The target is ribosome-binding factor A, a bacterial protein that helps the small ribosomal subunit mature. The site spans a stretch of β-strand and the helices and loops around it.

Target sequence: MRSYKRTDRIASLIKQAMSEIFLYEVHDPKIQAAIVSHVIVTPDIGLARIYVRTMLHADEEQRLALLEELANHKGFLRAAMAKKINLMRAPRLEFYFDDFQDEVARIDELLAKLNAPDGFHND

Starting nanobody (VHH): QVQLQESGGGLVQPGGSLRLSCAASGSVSRIVVMGWYRQPPGKQREWVATISRGGSADYADSVKGRFAISRDNAKNTVYLQMNDLKPEDTAVYYCNAQLGRGPSWGQGTQVTVSS

Structure prediction before any mutation:
Amino acid sequence: MRSYKRTDRIASLIKQAMSEIFLYEVHDPKIQAAIVSHVIVTPDIGLARIYVRTMLHADEEQRLALLEELANHKGFLRAAMAKKINLMRAPRLEFYFDDFQDEVARIDELLAKLNAPDGFHND
Amino acid sequence: QVQLQESGGGLVQPGGSLRLSCAASGSVSRIVVMGWYRQPPGKQREWVATISRGGSADYADSVKGRFAISRDNAKNTVYLQMNDLKPEDTAVYYCNAQLGRGPSWGQGTQVTVSS
Repeated sequence: MRSYKRTDRIASLIKQAMSEIFLYEVHDPKIQAAIVSHVIVTPDIGLARIYVRTMLHADEEQRLALLEELANHKGFLRAAMAKKINLMRAPRLEFYFDDFQDEVARIDELLAKLNAPDGFHND
Repeated sequence: QVQLQESGGGLVQPGGSLRLSCAASGSVSRIVVMGWYRQPPGKQREWVATISRGGSADYADSVKGRFAISRDNAKNTVYLQMNDLKPEDTAVYYCNAQLGRGPSWGQGTQVTVSS
């Protein structure tokens, strides 16, 4: 199939550009250790949601610190990204932590509780 | 889970000012970025301004120079000072908090700019 949404193509370009920027263009160790998991771009190309994780396990405080540093560098990151992918008007960036592995573990815990006679909780 | 409550909306004449407030409660230590979006009548919700916990602010082009966002981290409250208001600023204004996984939204406060 050759039908390819413009937003999906732009999301792939942003993912690649941001990964390079994190590794080579930022002088913050927390950001340099971050990995871009995926990017979602809104239909009007006005917003890119960038999901990140770390190479090693991070507790909640470390995850929040990473997102705070990304937010503080957002202007630089947006400008560097726009330059790499040659967009006339770069989307605004939002950063989120990709907690897919934590979500899988939480589902496993909930399933274990459902199978236990006296351990079930309605959380 | 975070609850957000907006206040400060109302009716104002063109050129006037309003100050919106958004108080966050619940798991507030997880809030990284707070901000404001708005939904004009018959239009899609659009971004207005955001501010990081460290105070780094960003604005939509349409409000830059007229609106100022600030936050009080001790009160977990974000403010939007809106000056030189125009009829096109008429919208429901929504508070937004980014919690690392995704956004949380307030109920909205109506701002109407009309003679």

Residues are numbered sequentially along each chain, without an antibody scheme, and every mutation is in the binder. All structures and outcomes here come from computation, and none has been measured.

What is the predicted effect of R101N, given that Arg101 in CDR3 forms a salt bridge with target Asp99? Complex formation is predicted to be essentially unaffected. Asn101 gives up the bridge and only grazes target Tyr96, which suggests that the charge pair contributes little. The starting sequence remains the working design, and only an improvement will replace it.

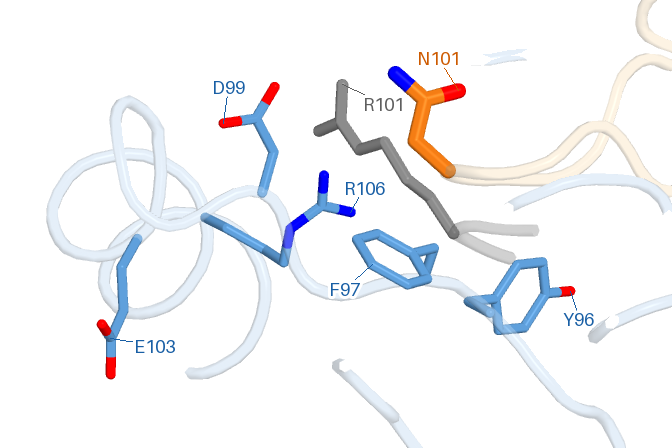
R101N, with the old side chain gray, the new one orange, and target residues including Tyr96 and Asp99 blue. Each close-up shows one of several predicted models, with close polar atoms joined by dashes; only those that persist from model to model count as bonds in the text.

Arg30 in CDR1 pairs with target Glu60. Should we expect R30N to boost binding? No, expect little change. Asn30 makes only glancing contact with target Glu60 and Leu64, so this salt bridge also appears dispensable.

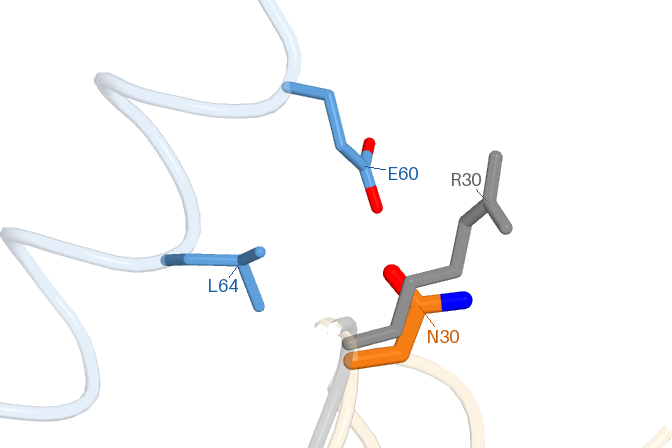
R30N beside target Glu60 and Leu64.

Does R101K, which again replaces the arginine paired with target Asp99, leave binding unchanged? Yes, predicted binding is about the same. Lys101 lies against target Asp102 and forms a salt bridge there instead, apparently an even trade between acidic partners.

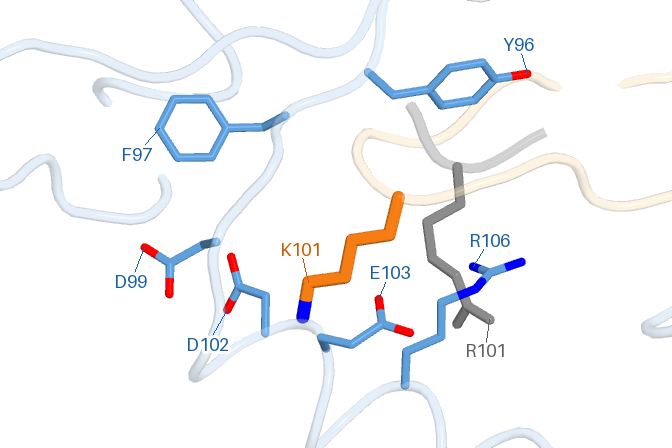
R101K with nearby target residues, including Asp99 and Asp102.

Gly100 in CDR3 shares a backbone hydrogen bond with target Phe97. Does G100M make the binder less effective? No, it is predicted to be more effective, and the mutation enters the working design. Met100 keeps the backbone bond and nestles among target Glu60, Arg63, Leu64, Leu67 and Phe97. Its flexible, nonpolar side chain probably fills space that glycine leaves empty.

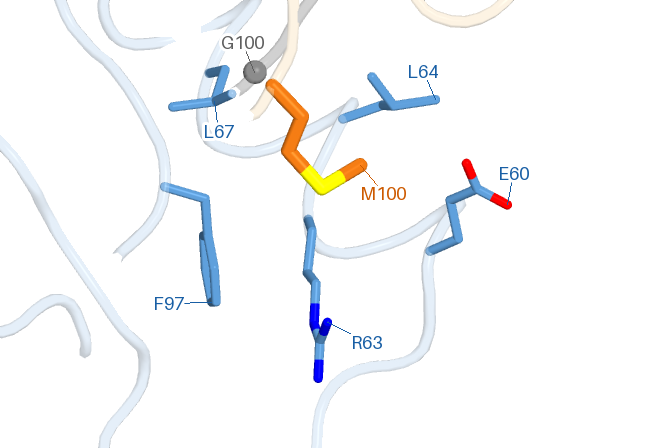
G100M among target Glu60, Arg63, Leu64, Leu67 and Phe97.

How should L99Y affect complex formation, when Leu99 in CDR3 only brushes target Tyr96? Complex formation is predicted to be disfavoured, so leucine stays. Tyr99 has the same marginal contact, which leaves the decline unexplained.

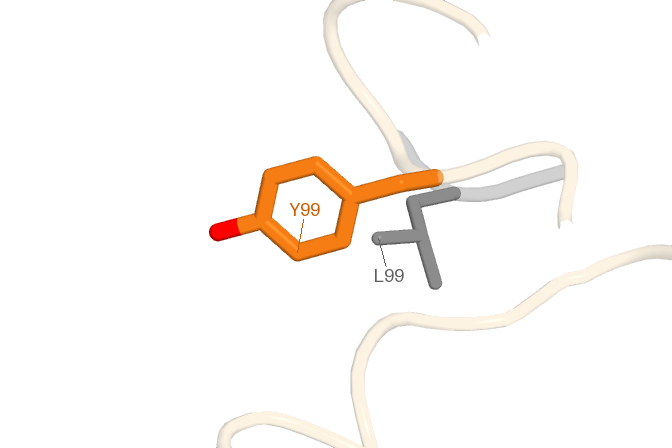
L99Y, with no target residue close enough to be drawn.

Ser29 in CDR1 scarcely reaches target Leu64. Is S29N likely to strengthen binding? No, expect about the same binding, and serine is retained. Asn29 is just as peripheral, and its amide finds no new partner on the target.

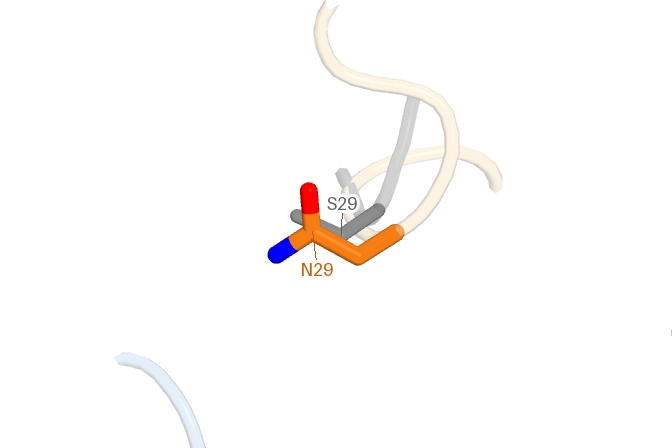
S29N, with no target residue within drawing distance.

Gln98 in CDR3 rests against Glu94 and Tyr96 on the target strand. Does Q98K leave binding as it is? No, predicted binding falls sharply, and glutamine is kept. Lys98 forms a salt bridge with Glu94 but loses the Tyr96 contact, while binder Tyr37 loses its hydrogen bond to target Arg92. A matching charge seems unable to make up for a poorer fit along the strand.

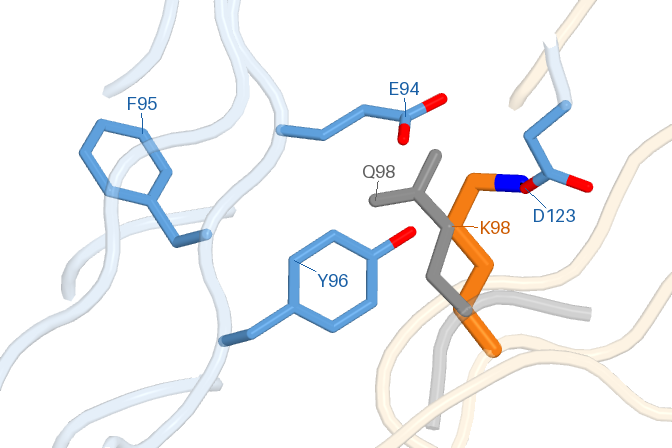
Q98K near target Glu94, Phe95 and Tyr96.

Does M100A weaken the binder, given that Met100 touches target Glu60, Arg63, Leu64, Leu67 and Phe97? Yes, the modelled binding is weaker, so methionine stays. Ala100 preserves the backbone bond to Phe97 but none of the packing, presumably because a methyl group cannot reach far enough.

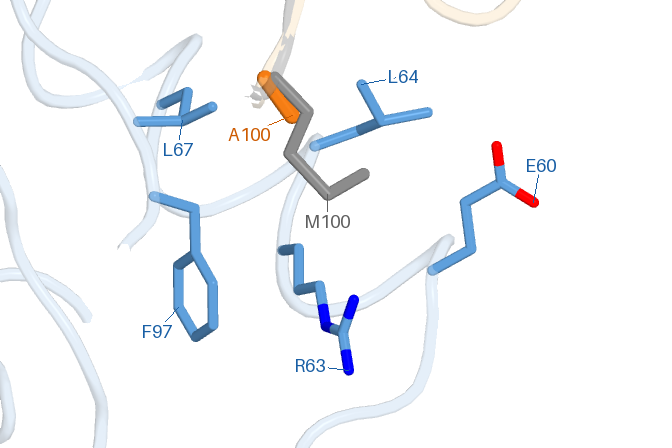
M100A facing target Glu60, Arg63, Leu64, Leu67 and Phe97.

Val33 in CDR1 makes faint contact with target Ala71. What does V33P do to complex formation? It is predicted to leave it about the same, and the mutation is not carried forward. Pro33 has no consistent target contact, and the pose shifts. Binder Arg30 trades its bridge with target Glu60 for contact with Leu64, and binder Arg101 takes over Glu60. Binder Gln44 meets target Pro43, while binder Val32 leaves target Leu67. These gains and losses may roughly cancel.

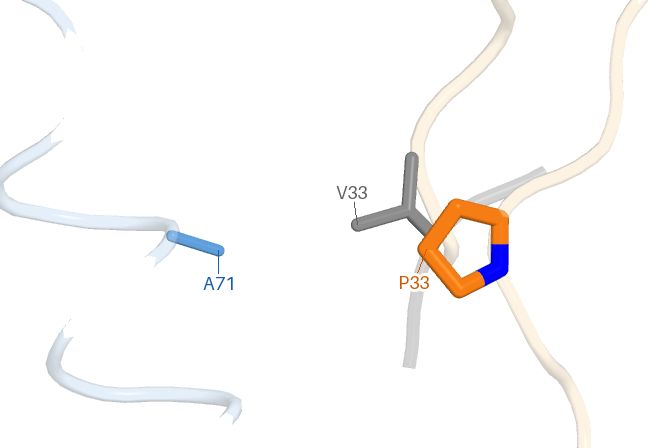
V33P next to target Ala71.

Should we expect a boost from L99F, at the leucine that just skims target Tyr96? No, expect a decline, so Leu99 remains. Phe99 hardly reaches Tyr96 either. Elsewhere, binder Ser52 and Ser56 gain contacts with target Ala71 and Asn72 respectively, and binder Gln98 gains a hydrogen bond to target Glu94, none of which explains a loss. Since tyrosine also fares worse, an aromatic ring here may suit the loop's own shape poorly.

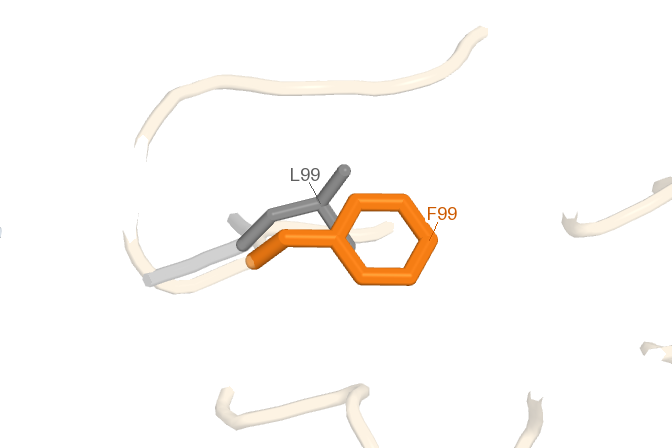
L99F, with no target residue near enough to show.

Does binding stay level with R101Y, which removes the arginine bridging to target Asp99? No, predicted binding goes up, and Tyr101 joins the working design. It lies against target Phe97 and Asp99 and hydrogen-bonds to Arg63, although binder Met100 loses its packing with Phe97. Asparagine and lysine only match arginine in earlier rounds, so the broad ring or its hydroxyl is the likely source of the gain.

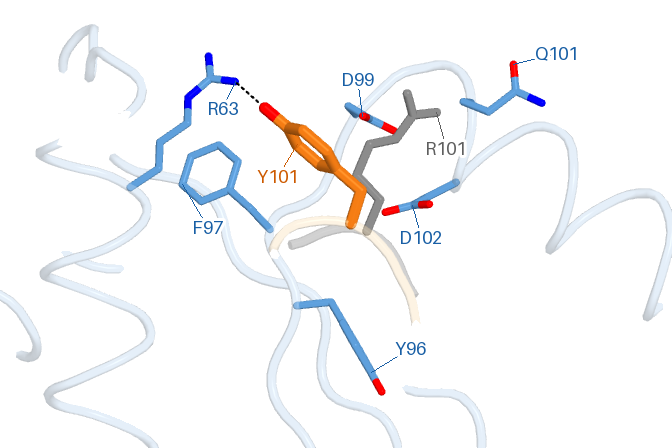
R101Y with target residues including Arg63, Phe97 and Asp99.

Tyr101 touches target Phe97 and Asp99 and hydrogen-bonds to Arg63. Does Y101F render the binder less effective? No, it is predicted to be about equally effective, and tyrosine stays. Phe101 contacts target Phe97, Asp98 and Asp99 without the hydrogen bond. This comparison points to ring packing as the useful feature, with the hydroxyl optional.

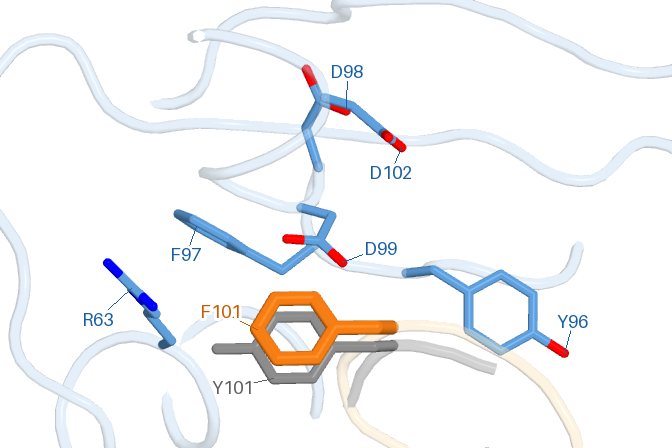
Y101F near target Arg63, Phe97, Asp98 and Asp99.

With Tyr101 present, Met100 sits against target Glu60, Arg63, Leu64 and Leu67. What outcome would you predict for M100G? Complex formation is predicted to be strongly disfavoured, and the reversion is dropped. Gly100 keeps only the backbone bond to target Phe97. Binder Tyr101 also loses its contacts with target Arg63, Phe97 and Asp99, and a new hydrogen bond from binder Gln98 to target Glu94 does not compensate. Glycine probably both empties the space and loosens the loop that presents the ring.

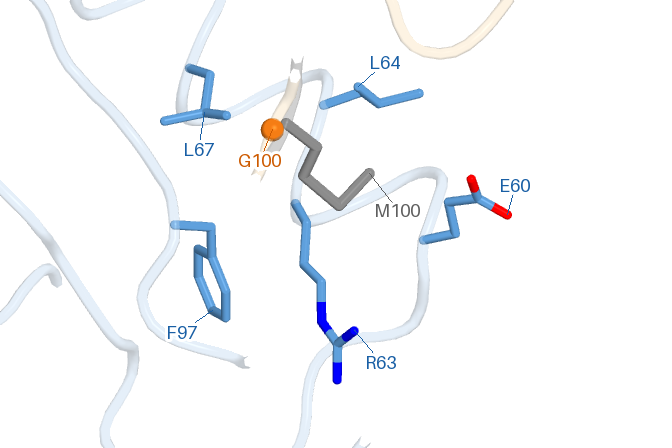
M100G alongside target Glu60, Arg63, Leu64, Leu67 and Phe97.

Is M100A likely to improve binding in this background, where it replaces the same methionine lying against the target helix? No, a decline is expected, and Met100 is retained. Ala100 again keeps just the backbone bond, but binder Tyr101 holds its contacts, and the loss is milder than with glycine. Alanine may be enough to steady the loop, while reaching the helix takes a longer side chain.

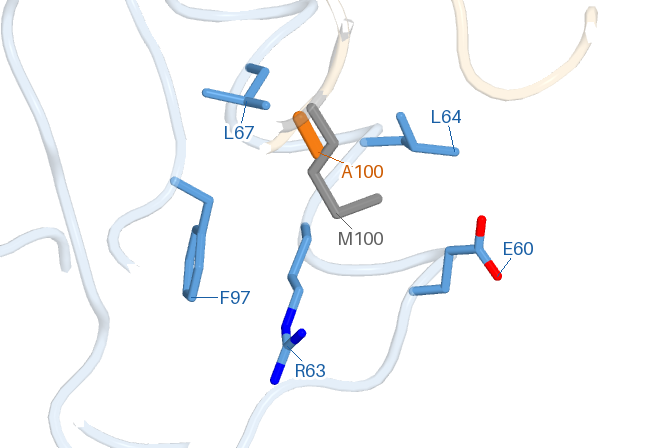
M100A with target Glu60, Arg63, Leu64, Leu67 and Phe97.

Pro103 in CDR3 leans on target Tyr96. Does P103A leave binding unchanged? Yes, the computed binding hardly moves, so proline stays. Ala103 has no lasting target contact. Binder Tyr37 loses its bond to target Arg92 and binder Gln98 its contact with Tyr96, while binder Met100 regains packing with target Phe97. The proline ring appears to be expendable.

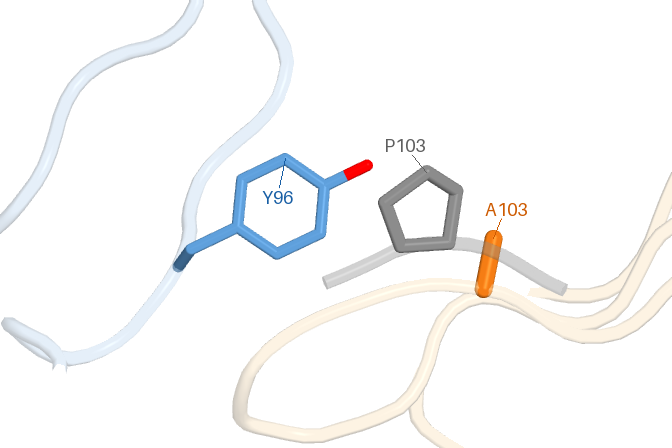
P103A beside target Tyr96.

Does S29Y impair binding by putting a large ring in place of the serine that grazes target Leu64? No, the binder is predicted to be about as effective, and the working design keeps Ser29. Tyr29 rests on target Glu60 and hydrogen-bonds to it. A polar contact at the rim may gain little over the bonds both partners already make with water.

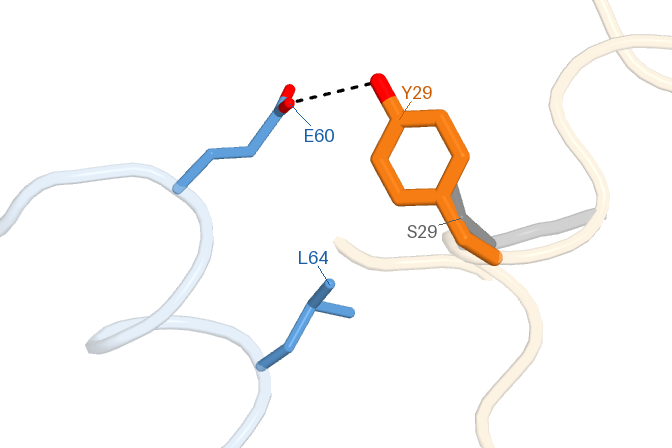
S29Y near target Glu60 and Leu64.

Ser56 in CDR2 lightly touches target Asn72. What is the forecast for S56V? Complex formation is predicted to be favoured, and the mutation is carried forward. Val56 now packs against Asn72, and its branched, nonpolar side chain probably covers this patch of helix more fully than serine can.

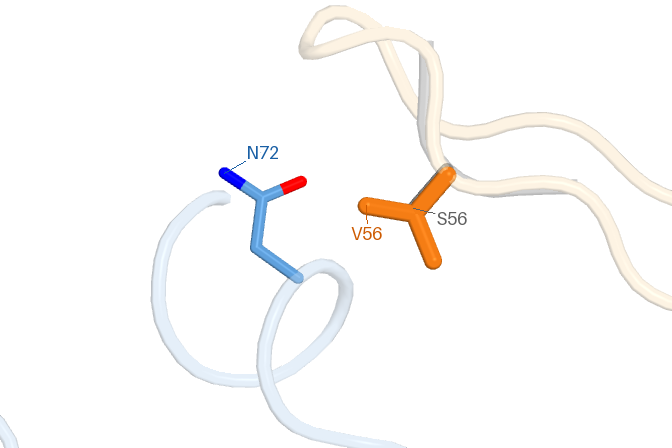
S56V next to target Asn72.

Val32 in CDR1 is tucked against target Leu67 and Glu68. Should we expect V32R to boost binding? No, expect a steep decline, so valine stays. The complex cannot be modelled reliably, which leaves no new contacts to interpret. A long, charged side chain plausibly does not fit where valine sits, even with a glutamate nearby.

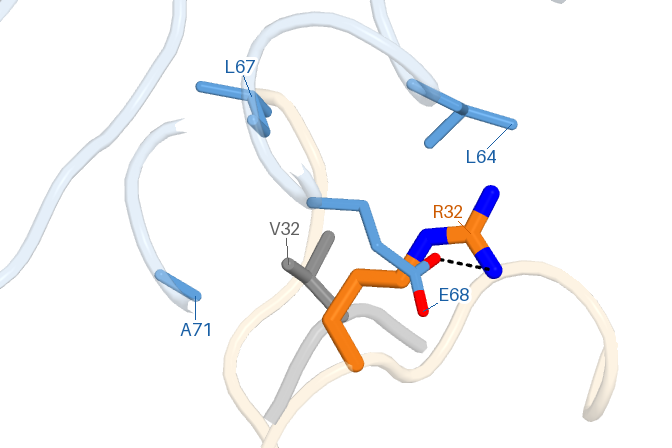
V32R with target Leu64, Leu67, Glu68 and Ala71.

Is binding unaffected by P103D, which replaces the proline resting on target Tyr96? No, predicted binding rises, and the working design takes Asp103. It keeps contact with Tyr96, adds a hydrogen bond to it, and lies against target Lys113 in a salt bridge. Binder Gln98 exchanges its packing with target Glu94 for a hydrogen bond to the backbone of target Phe95, and binder Met100 regains packing with target Phe97. Because alanine here is neutral, the gain likely comes from the carboxylate's interactions more than from removing proline.

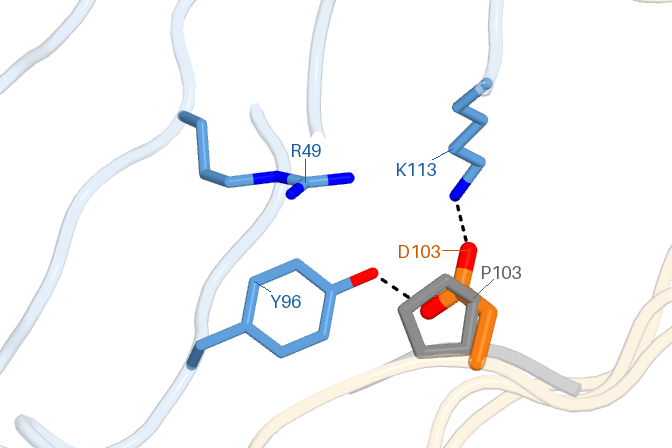
P103D near target Arg49, Tyr96 and Lys113, with the old binder laid onto the new pose.

The best design overall is S56V+G100M+R101Y+P103D. It is predicted to bind far better than the starting nanobody, and its interface is modelled with confidence.

Final sequence: QVQLQESGGGLVQPGGSLRLSCAASGSVSRIVVMGWYRQPPGKQREWVATISRGGVADYADSVKGRFAISRDNAKNTVYLQMNDLKPEDTAVYYCNAQLMYGDSWGQGTQVTVSS

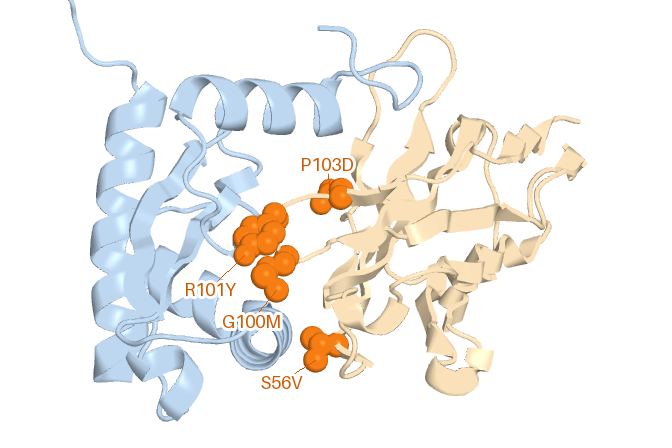
The whole final complex, with the target pale blue, the binder pale orange, and side chains that differ from the start as orange spheres.

Against this target, the predictions favour a CDR3 that follows the strand and also reaches the neighbouring helix. On the binder, that means glutamine at 98, a long nonpolar side chain such as methionine at 100, an aromatic ring at 101, and aspartate at 103 to meet target Tyr96 and Lys113. Outside CDR3, they favour compact valines at 32, against target Leu67 and Glu68, and at 56, against target Asn72. Binder Tyr37, Trp47, Ser52, Arg53, Asp61 and Trp105 also contact the target in the final model, although no round tests them.

The predictions disfavour glycine or alanine at binder position 100, tyrosine or phenylalanine at 99, lysine at 98 and arginine at 32, and they are largely indifferent to the mutations tried at 29, 30 and 33. An acidic residue on the target is not reason enough to place a positive charge opposite it, since charge pairs here seem to help only when the surrounding packing is largely preserved.